The surface that the binder covered on its target, an archaeal PRC-barrel domain-containing protein, combined a group of strands and loops, partly charged and partly nonpolar, with the largely hydrophobic face of a helix. The binder was a 90-residue minibinder.

Target sequence: MNGQKEVIAIETTFPGTLVGREVQDARGECVGIVRSIEVDFSTMNTNLLLYGSEGTKEIPLKDVDHVGERVELKKTLLGEEIEQGDEKKIKRKVKKEIQSLLTVSSILMGG

Starting binder: NELPPFGKRAKRQLEYFLKVVKALGKYRDKLFEVLRNRKKFEEEEDFIVYRLGSEEVEIDGKRYEVDIYEVKLKDSDDPRPRYLFVLEEL

Computed backbone of the complex, before any changes:
């Protein structure tokens, strides 16, 4: 029997509340913007992937202290701080990526 | 029913995502094989979507068919693909 089509948005981008959030280290300094979650299927280790000032960073999910409007890390990441101008650029890029993924989701659900 | 801004629902959604990924873990060998022969499903100006396959999983006592898609965003600085899971309760 075909089940009811239920889109449980199990999103690397959704719940959209994680992707695109600012990430702060233990000092409260912005160190990146959430890009996605990566899972290593061989170990089931899970990393948070961030866009940083010099590319993508991987942070073990276990190092996340709290998830609210921002993602707060348990550790200090010295030298990884991003400047306000770069943060704005990264946020704009991530917003665009989220929109593309929303469009894909719509296609997959409507299709 | 919109999701609340943050907190409890975000945590629950993340936990559910991790349950789905854990359930798909046994599919990983098949997933690697399918990646070599994955079919283009949709292509637009900003993205390409490939269909990888499907797997039946159980989450919290309910059975689902999980369709797995790989999404490549054409303008991304990081080439790692994104994966979308579409669940249909059986």
């Amino acid at each position: 029997m075909n089940g009811q089509k239920e889109v449980i948005a199990i999103e690397t981008t959704f719940p959209g509340t994680l992707v695109g959030r600012e990430v702060q280290d233990a000092r409260g300094e912005c160190v990146g913007i959430v890009r996605s979650i990566e899972v290593d299927f061989s170990t089931m280790n899970t990393n948070l992937l961030l866009y940083g000032s010099e590319g993508t960073k991987e942070i073990p999910l276990k190092d996340v202290d709290h998830v609210g409007e921002r993602v707060e890390l348990k550790k200090t990441l010295l030298g990884e701080e991003i400047e306000q101008g770069d943060e704005k650029k990264i946020k704009r890029k991530v917003k665009k990526e989220i929109q593309s993924l929303l469009t894909v989701s719509s296609i997959l659900m409507g299709g | 029913n919109e999701l609340p801004p943050f907190g409890k629902r975000a945590k629950r959604q993340l936990e559910y995502f991790l349950k789905v990924v854990k359930a798909l873990g046994k599919y990983r060998d098949k997933l690697f094989e399918v990646l070599r022969n994955r079919k283009k499903f949709e292509e637009e100006e900003d993205f390409i979507v490939y269909r990888l396959g499907s797997e039946e999983v159980e989450i919290d006592g309910k059975r689902y068919e999980v369709d797995i898609y790989e999404v490549k965003l054409k303008d991304s600085d990081d080439p790692r693909p994104r994966y979308l899971f579409v669940l249909e309760e059986l």

The binder's sheet lay against target V104, I107 and L108, its first helix against target I10, I37 and V39, and its loop at 76–80 among target R35, E38, E58, K93 and E97. Residues not marked as the target's are the binder's. However plausible, the structures and binding effects were all computed rather than measured. Each mutant was made from the best design so far, the incumbent, and compared with it.

The first mutant combined L87F and E88L in strand 4, where L87 had grazed target E6–I8 and I10, and E88 had rested on target K5. The predicted effect was negative. F87 reached target F14, while L88 had no steady partner; the new contact perhaps failed to repay the lost one.

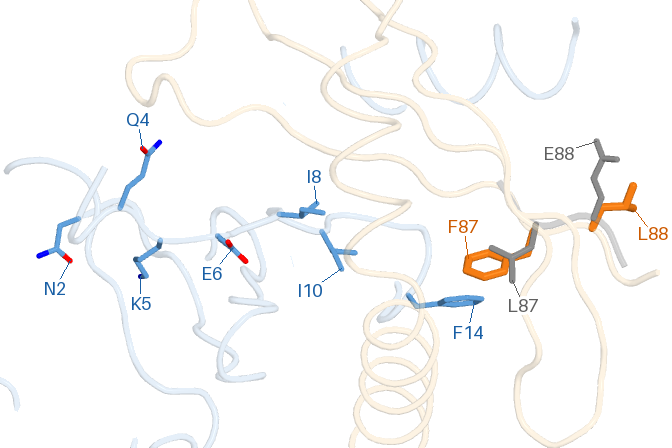
L87F and E88L near target K5, I8 and F14, with old side chains gray, new ones orange and target residues blue. In every panel, a dashed line is a polar contact in that particular model; a bond that most other predictions lack is treated as absent in the text.

Q13W replaced a helix 1 glutamine that brushed target P15, and Y83E a strand 4 tyrosine with no steady contact. Predicted affinity was far lower. W13 spread over target E11, T17, L18 and I37, E83 skimmed target A9, and D78 lost its packing against target R35. Either the indole's bulk or the new charge could have been responsible.

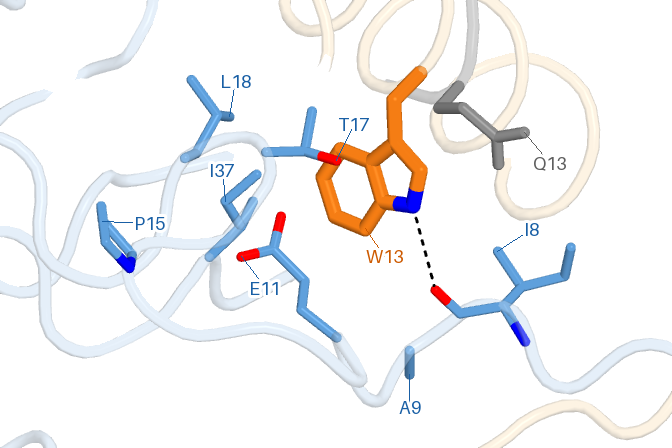
Q13W with target E11, P15, T17, L18 and I37.

Q13R changed the same glutamine, alongside K28R's counterpart R28K in helix 2, where the arginine had leaned on target F41. The pair was computed to be favorable and became the incumbent. R13 lay against target F14 and A10 met target G16, whereas K28 only grazed target F41 and S42. Arginine can stack well on an aromatic ring, a possible explanation, though neither mutation was tested alone.

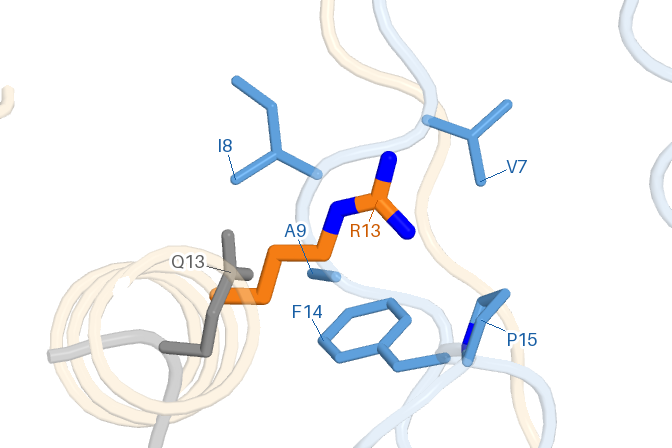
Q13R beside target F14 and P15.

Y83W and F85D altered strand 4 residues in light contact with target E11 and I10, respectively. The predicted effect was strongly negative. The binder could not be placed reliably, so its new contacts were unknown. Aspartate generally suits strands poorly and would have been costly to bury near an isoleucine.

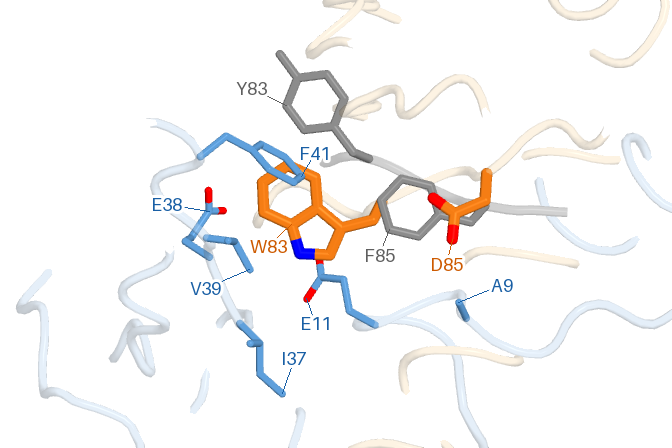
Y83W and F85D laid onto the earlier pose, near target A9, E11 and I37.

R13N removed the arginine on target F14, and R82L a strand 4 arginine that bonded to the backbone of target R35, despite their like charges, and paired with target E97. Predicted affinity fell steeply. N13 still touched target F14, and L82 met target R35 and L101. Leucine possibly offered too little packing to replace the polar bonds.

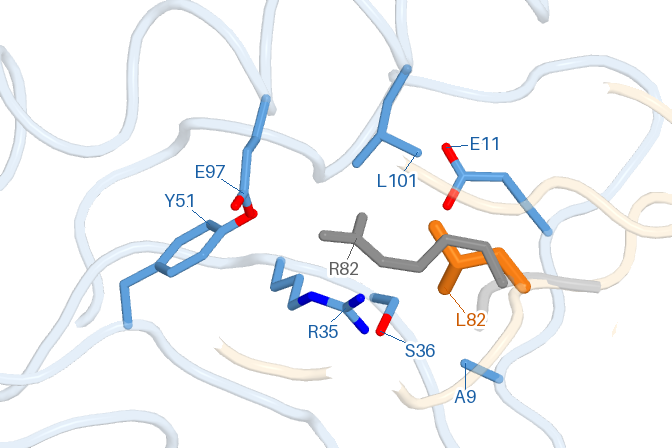
R82L among target R35, E97 and L101.

Y16Q changed a helix 1 residue by then without a steady partner, while V86D changed a strand 4 valine seated on target L108. This was computed to be highly unfavorable. Neither new residue held a contact, and S76 and D78 lost hydrogen bonds. A carboxylate facing the hydrophobic helix was the likelier cause.

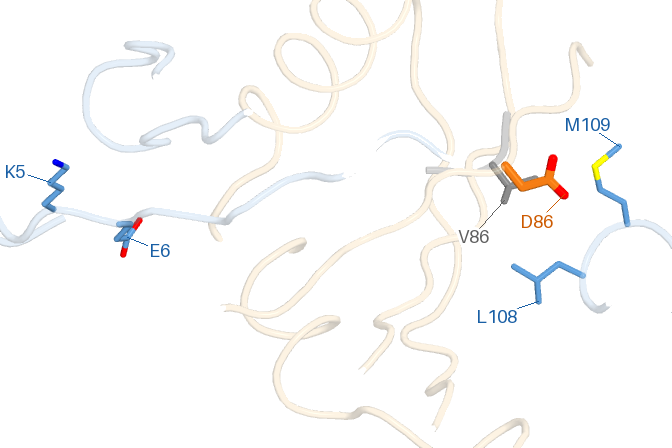
V86D near target L108 and M109.

Near the N-terminus, P5W and R9Y replaced residues that skimmed the target, P5 at target G16 and R21, and R9 at target P15. Predicted affinity was lower. W5 found target P15, but Y9 found nothing steady, and F6 and A10 lost target V67 and G16. The larger rings may have unsettled their neighbors.

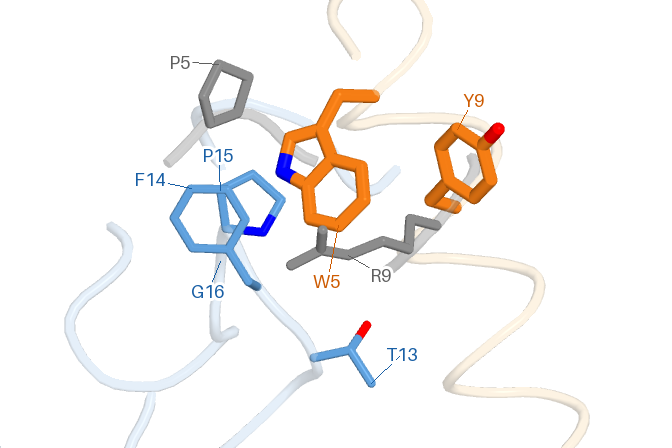
P5W and R9Y near target P15 and G16, with the old binder laid onto the new pose.

P5Q changed that proline again, together with L73R in strand 3, where leucine had rested against target E97. A large negative effect was predicted. Q5 made a backbone hydrogen bond with target V67, and R73 bonded to the backbone of target K96 and touched target E97 and S100. However, F47 lost target I107, suggesting that the new bonds came at the expense of hydrophobic packing.

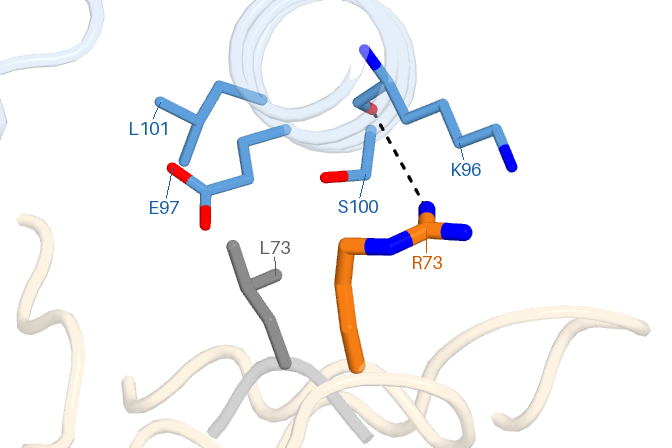
L73R with target K96, E97 and S100.

P4G removed a loop proline that touched target P15 and bonded through its backbone to target R21; E42Y changed a strand 1 residue lying on target I107. The combination was computed to be unfavorable. Y42 kept that contact, but G4 disengaged and the pose shifted, perhaps because glycine loosened a loop that proline had stiffened.

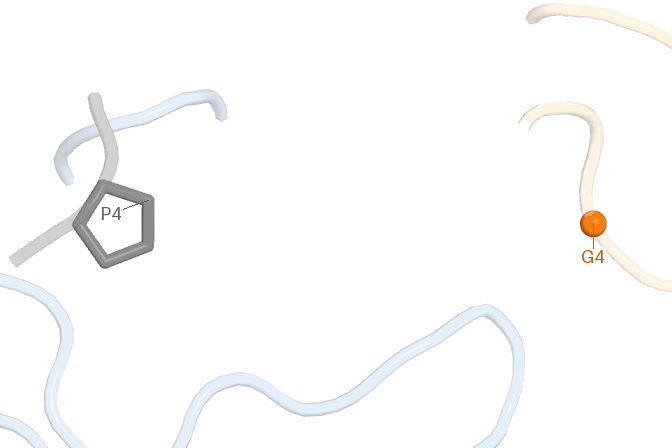
P4G, with the old binder laid onto the new pose and no target residue close enough to draw.

R13V took the arginine off target F14, and S76Y replaced a loop serine hydrogen-bonded to target Y51 and E97. Predicted affinity was much lower. V13 made only glancing contacts. Y76 kept the bond to target Y51 but merely leaned on target E97, and D78 lost its backbone bond to target R35, so the ring may have crowded the loop.

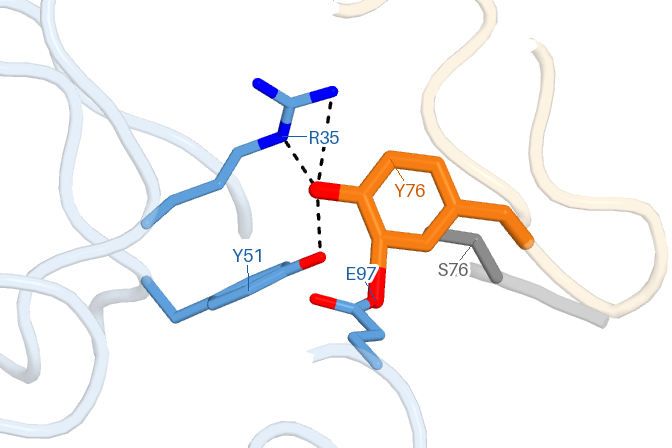
S76Y with target R35, Y51 and E97.

L73I varied the leucine beside target E97, and E89L a strand 4 residue with no steady contact. The predicted effect was neutral, and the incumbent stayed. I73 added target L101 while L89 remained free, consistent with a conservative swap paired with one outside the interface.

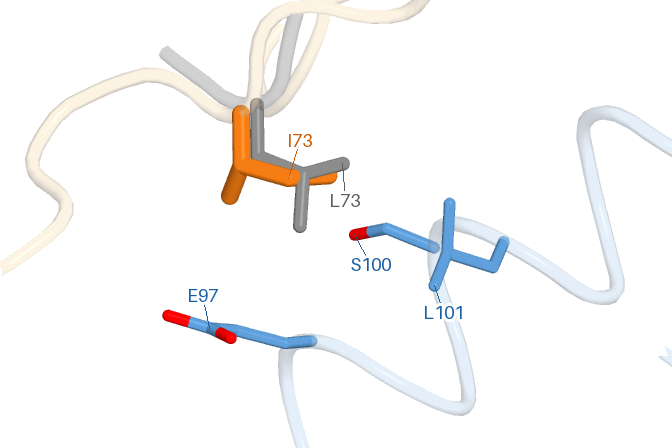
L73I beside target E97, S100 and L101.

D77E lengthened the loop acid paired with target K93, while R82I removed the arginine linking target R35 and E97. The result was computed to be very unfavorable. E77 kept its salt bridge and I82 touched target R35 and L101, but D78 lost its bridge to target R35. Like leucine, isoleucine seemed a poor exchange for arginine's bonds.

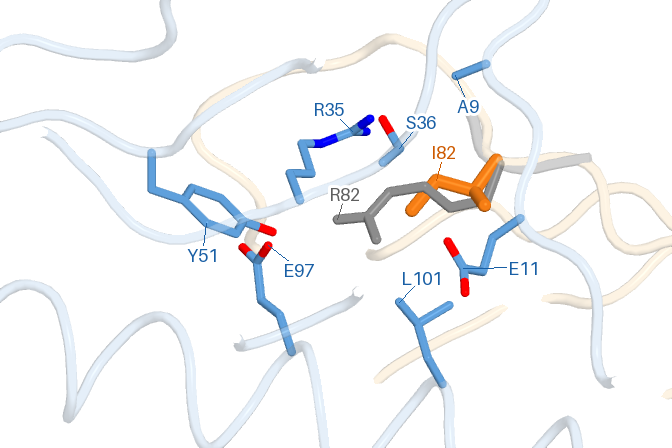
R82I among target R35, E97 and L101.

R82F replaced that same arginine, and L84M a strand 4 neighbor resting on target V104 and L108. Predicted affinity was higher, and both mutations were carried forward. F82 covered target R35, S36 and L101, M84 added target L101, and F32 reached target F41. A flat ring may have filled this site better than the branched chains had, although methionine could also have supplied the gain.

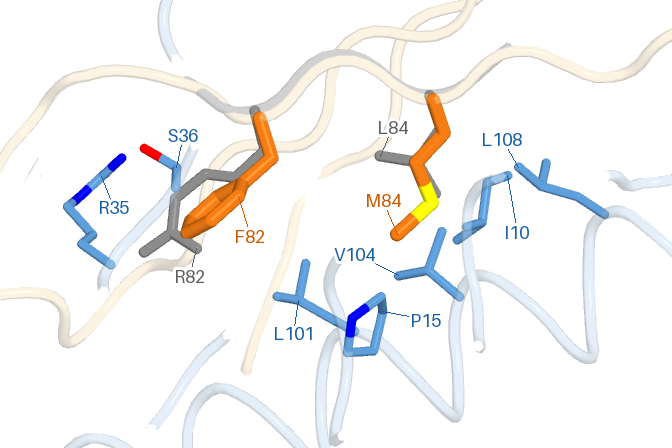
R82F and L84M with target R35, S36, L101, V104 and L108.

Y69F removed the hydroxyl from a strand 3 tyrosine on target L108, and E88Q neutralized a glutamate that no longer had a steady partner. Predicted affinity was essentially unchanged, so neither was kept. F69 still met target L108 and Q88 stayed free, suggesting that the ring sufficed for this contact.

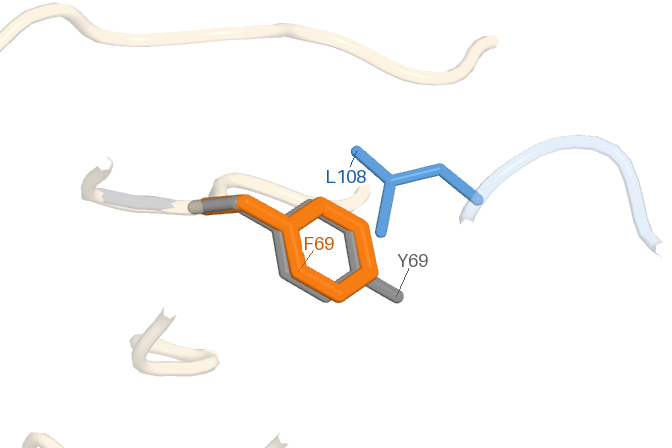
Y69F against target L108.

In the N-terminal loop, L3P changed a leucine on target G20 and R21, and F6L a phenylalanine among target T17, R21, V67 and G68. The pair was computed to be neutral, leaving the incumbent in place. P3 disengaged, L6 moved to target P15 and E69, and R9 also met target P15. This loop apparently had more than one acceptable arrangement.

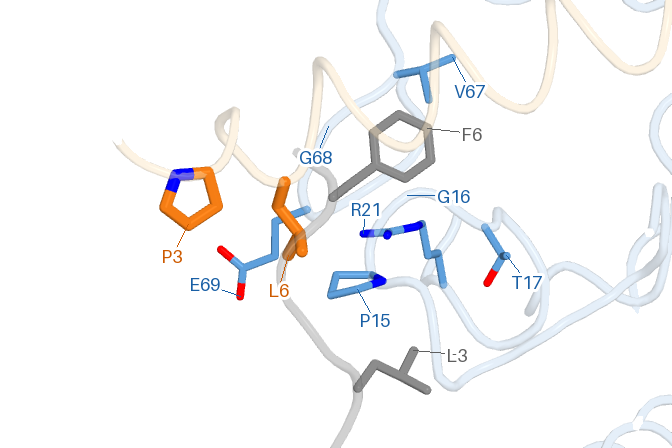
F6L and L3P near target P15, R21, V67 and E69.

V49N altered a strand 2 valine on target V104. It came with R80K, at a loop arginine that bridged target E38 and E58, lay on target L49 and bonded through its backbone to target R35. The predicted effect was sharply negative. K80 kept the backbone bond and only the bridge to target E38, while N49 scarcely reached the helix. Both the lost bridge and the polar amide at a nonpolar patch plausibly contributed.

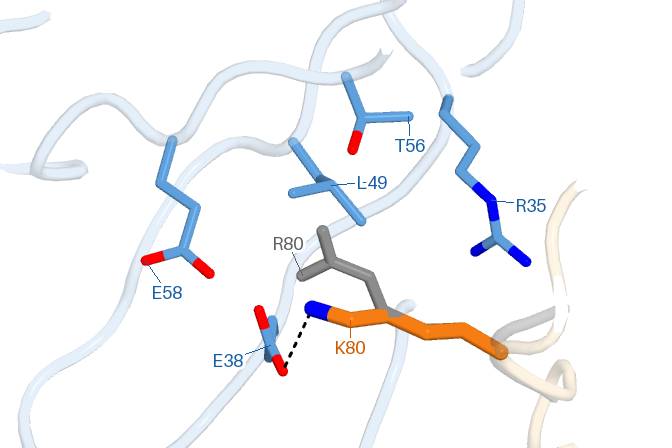
R80K with target R35, E38, L49 and E58.

E42F changed the glutamate on target I107, and R80S shortened the arginine between target E38 and E58. Predicted affinity came out far lower. F42 added target L108, but S80 retained only its backbone bond, the pose shifted, and L3 and P4 lost contacts. As with lysine, losing arginine's double salt bridge was a likely cost.

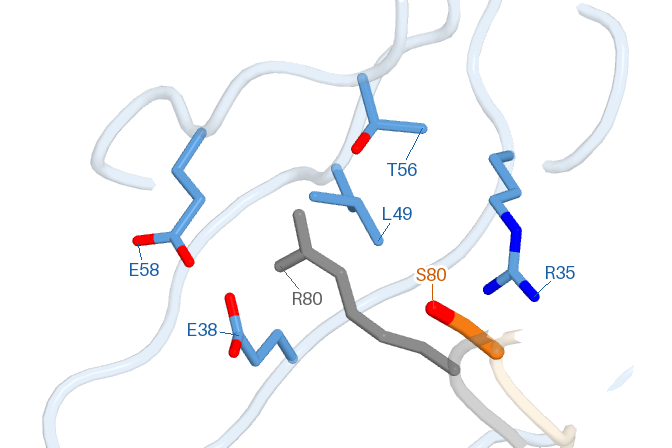
R80S with target R35, E38, L49 and E58.

L52N and E55I changed strand 2 residues, neither in steady contact with the target. The predicted effect was positive, and this mutant became the incumbent. Both new side chains also stayed clear, although M84 gained target T12. The contacts did not readily explain the improvement.

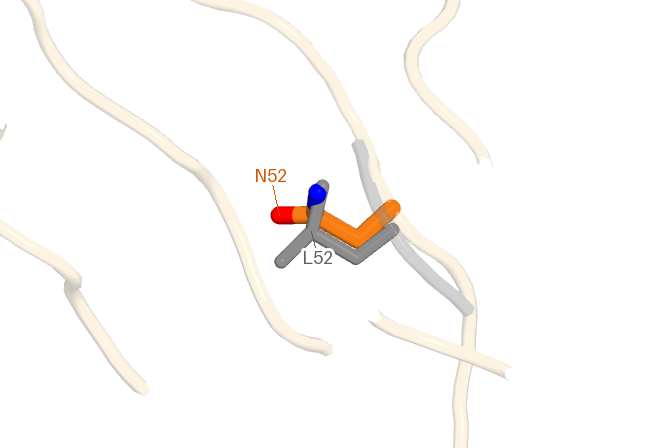
L52N, with no target residue close enough to draw.

V21I enlarged a helix 1 valine on target V39 and F41, and K28R restored arginine where lysine had brushed target F41 and S42. The mutant was computed to be unfavorable. I21 added target I10 and R28 settled on target F41, but L3, P4 and F6 each lost an interaction. Extra packing here may have eased the N-terminal loop away.

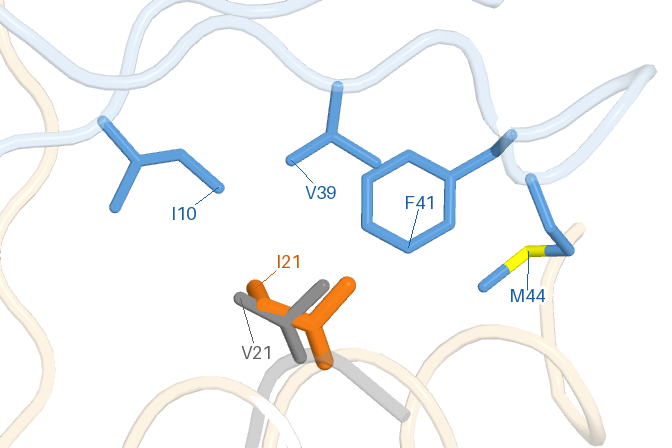
V21I among target I10, V39 and F41.

The best design therefore carried Q13R, R28K, L52N, E55I, R82F and L84M. Its predicted affinity was far higher than the starting binder's, and its interface was modelled with confidence.

Final binder: NELPPFGKRAKRRLEYFLKVVKALGKYKDKLFEVLRNRKKFEEEEDFIVYRNGSIEVEIDGKRYEVDIYEVKLKDSDDPRPFYMFVLEEL

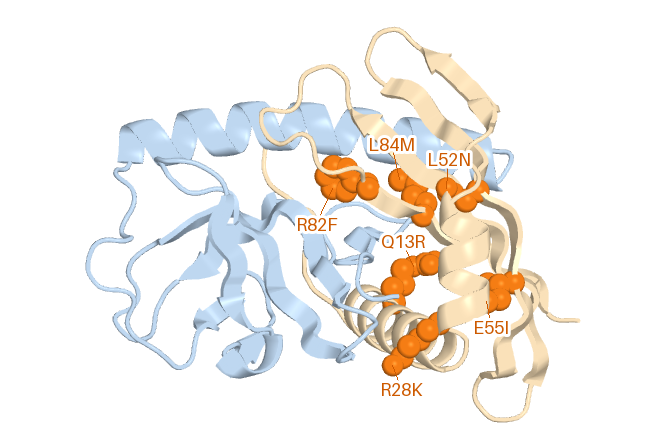
The final complex, with the target pale blue, the binder pale orange and side chains that differ from the start as orange spheres.

Because mutations came in pairs, lessons about single positions remained inferences. The predictions favored a nonpolar sheet face against target L101, V104, I107 and L108, built from F47, V49, V71, M84 and V86, with an aromatic ring at 69 and leucine or isoleucine at 73. Beside it they favored a polar loop: a small hydrogen-bonding serine at 76, acids at 77 and 78 for target K93 and R35, and arginine at 80 to span target E38 and E58. Phenylalanine at 82 did well with methionine at 84, as did arginine at 13 with lysine at 28, while F17 and V21 covered the target's strands.

The predictions disfavored mutants with acids at 83, 85 or 86, polar or charged residues at 49 or 73, shorter side chains at 80, branched aliphatics at 82, or glycine at 4. Added contacts often failed to raise predicted affinity when established ones were lost elsewhere.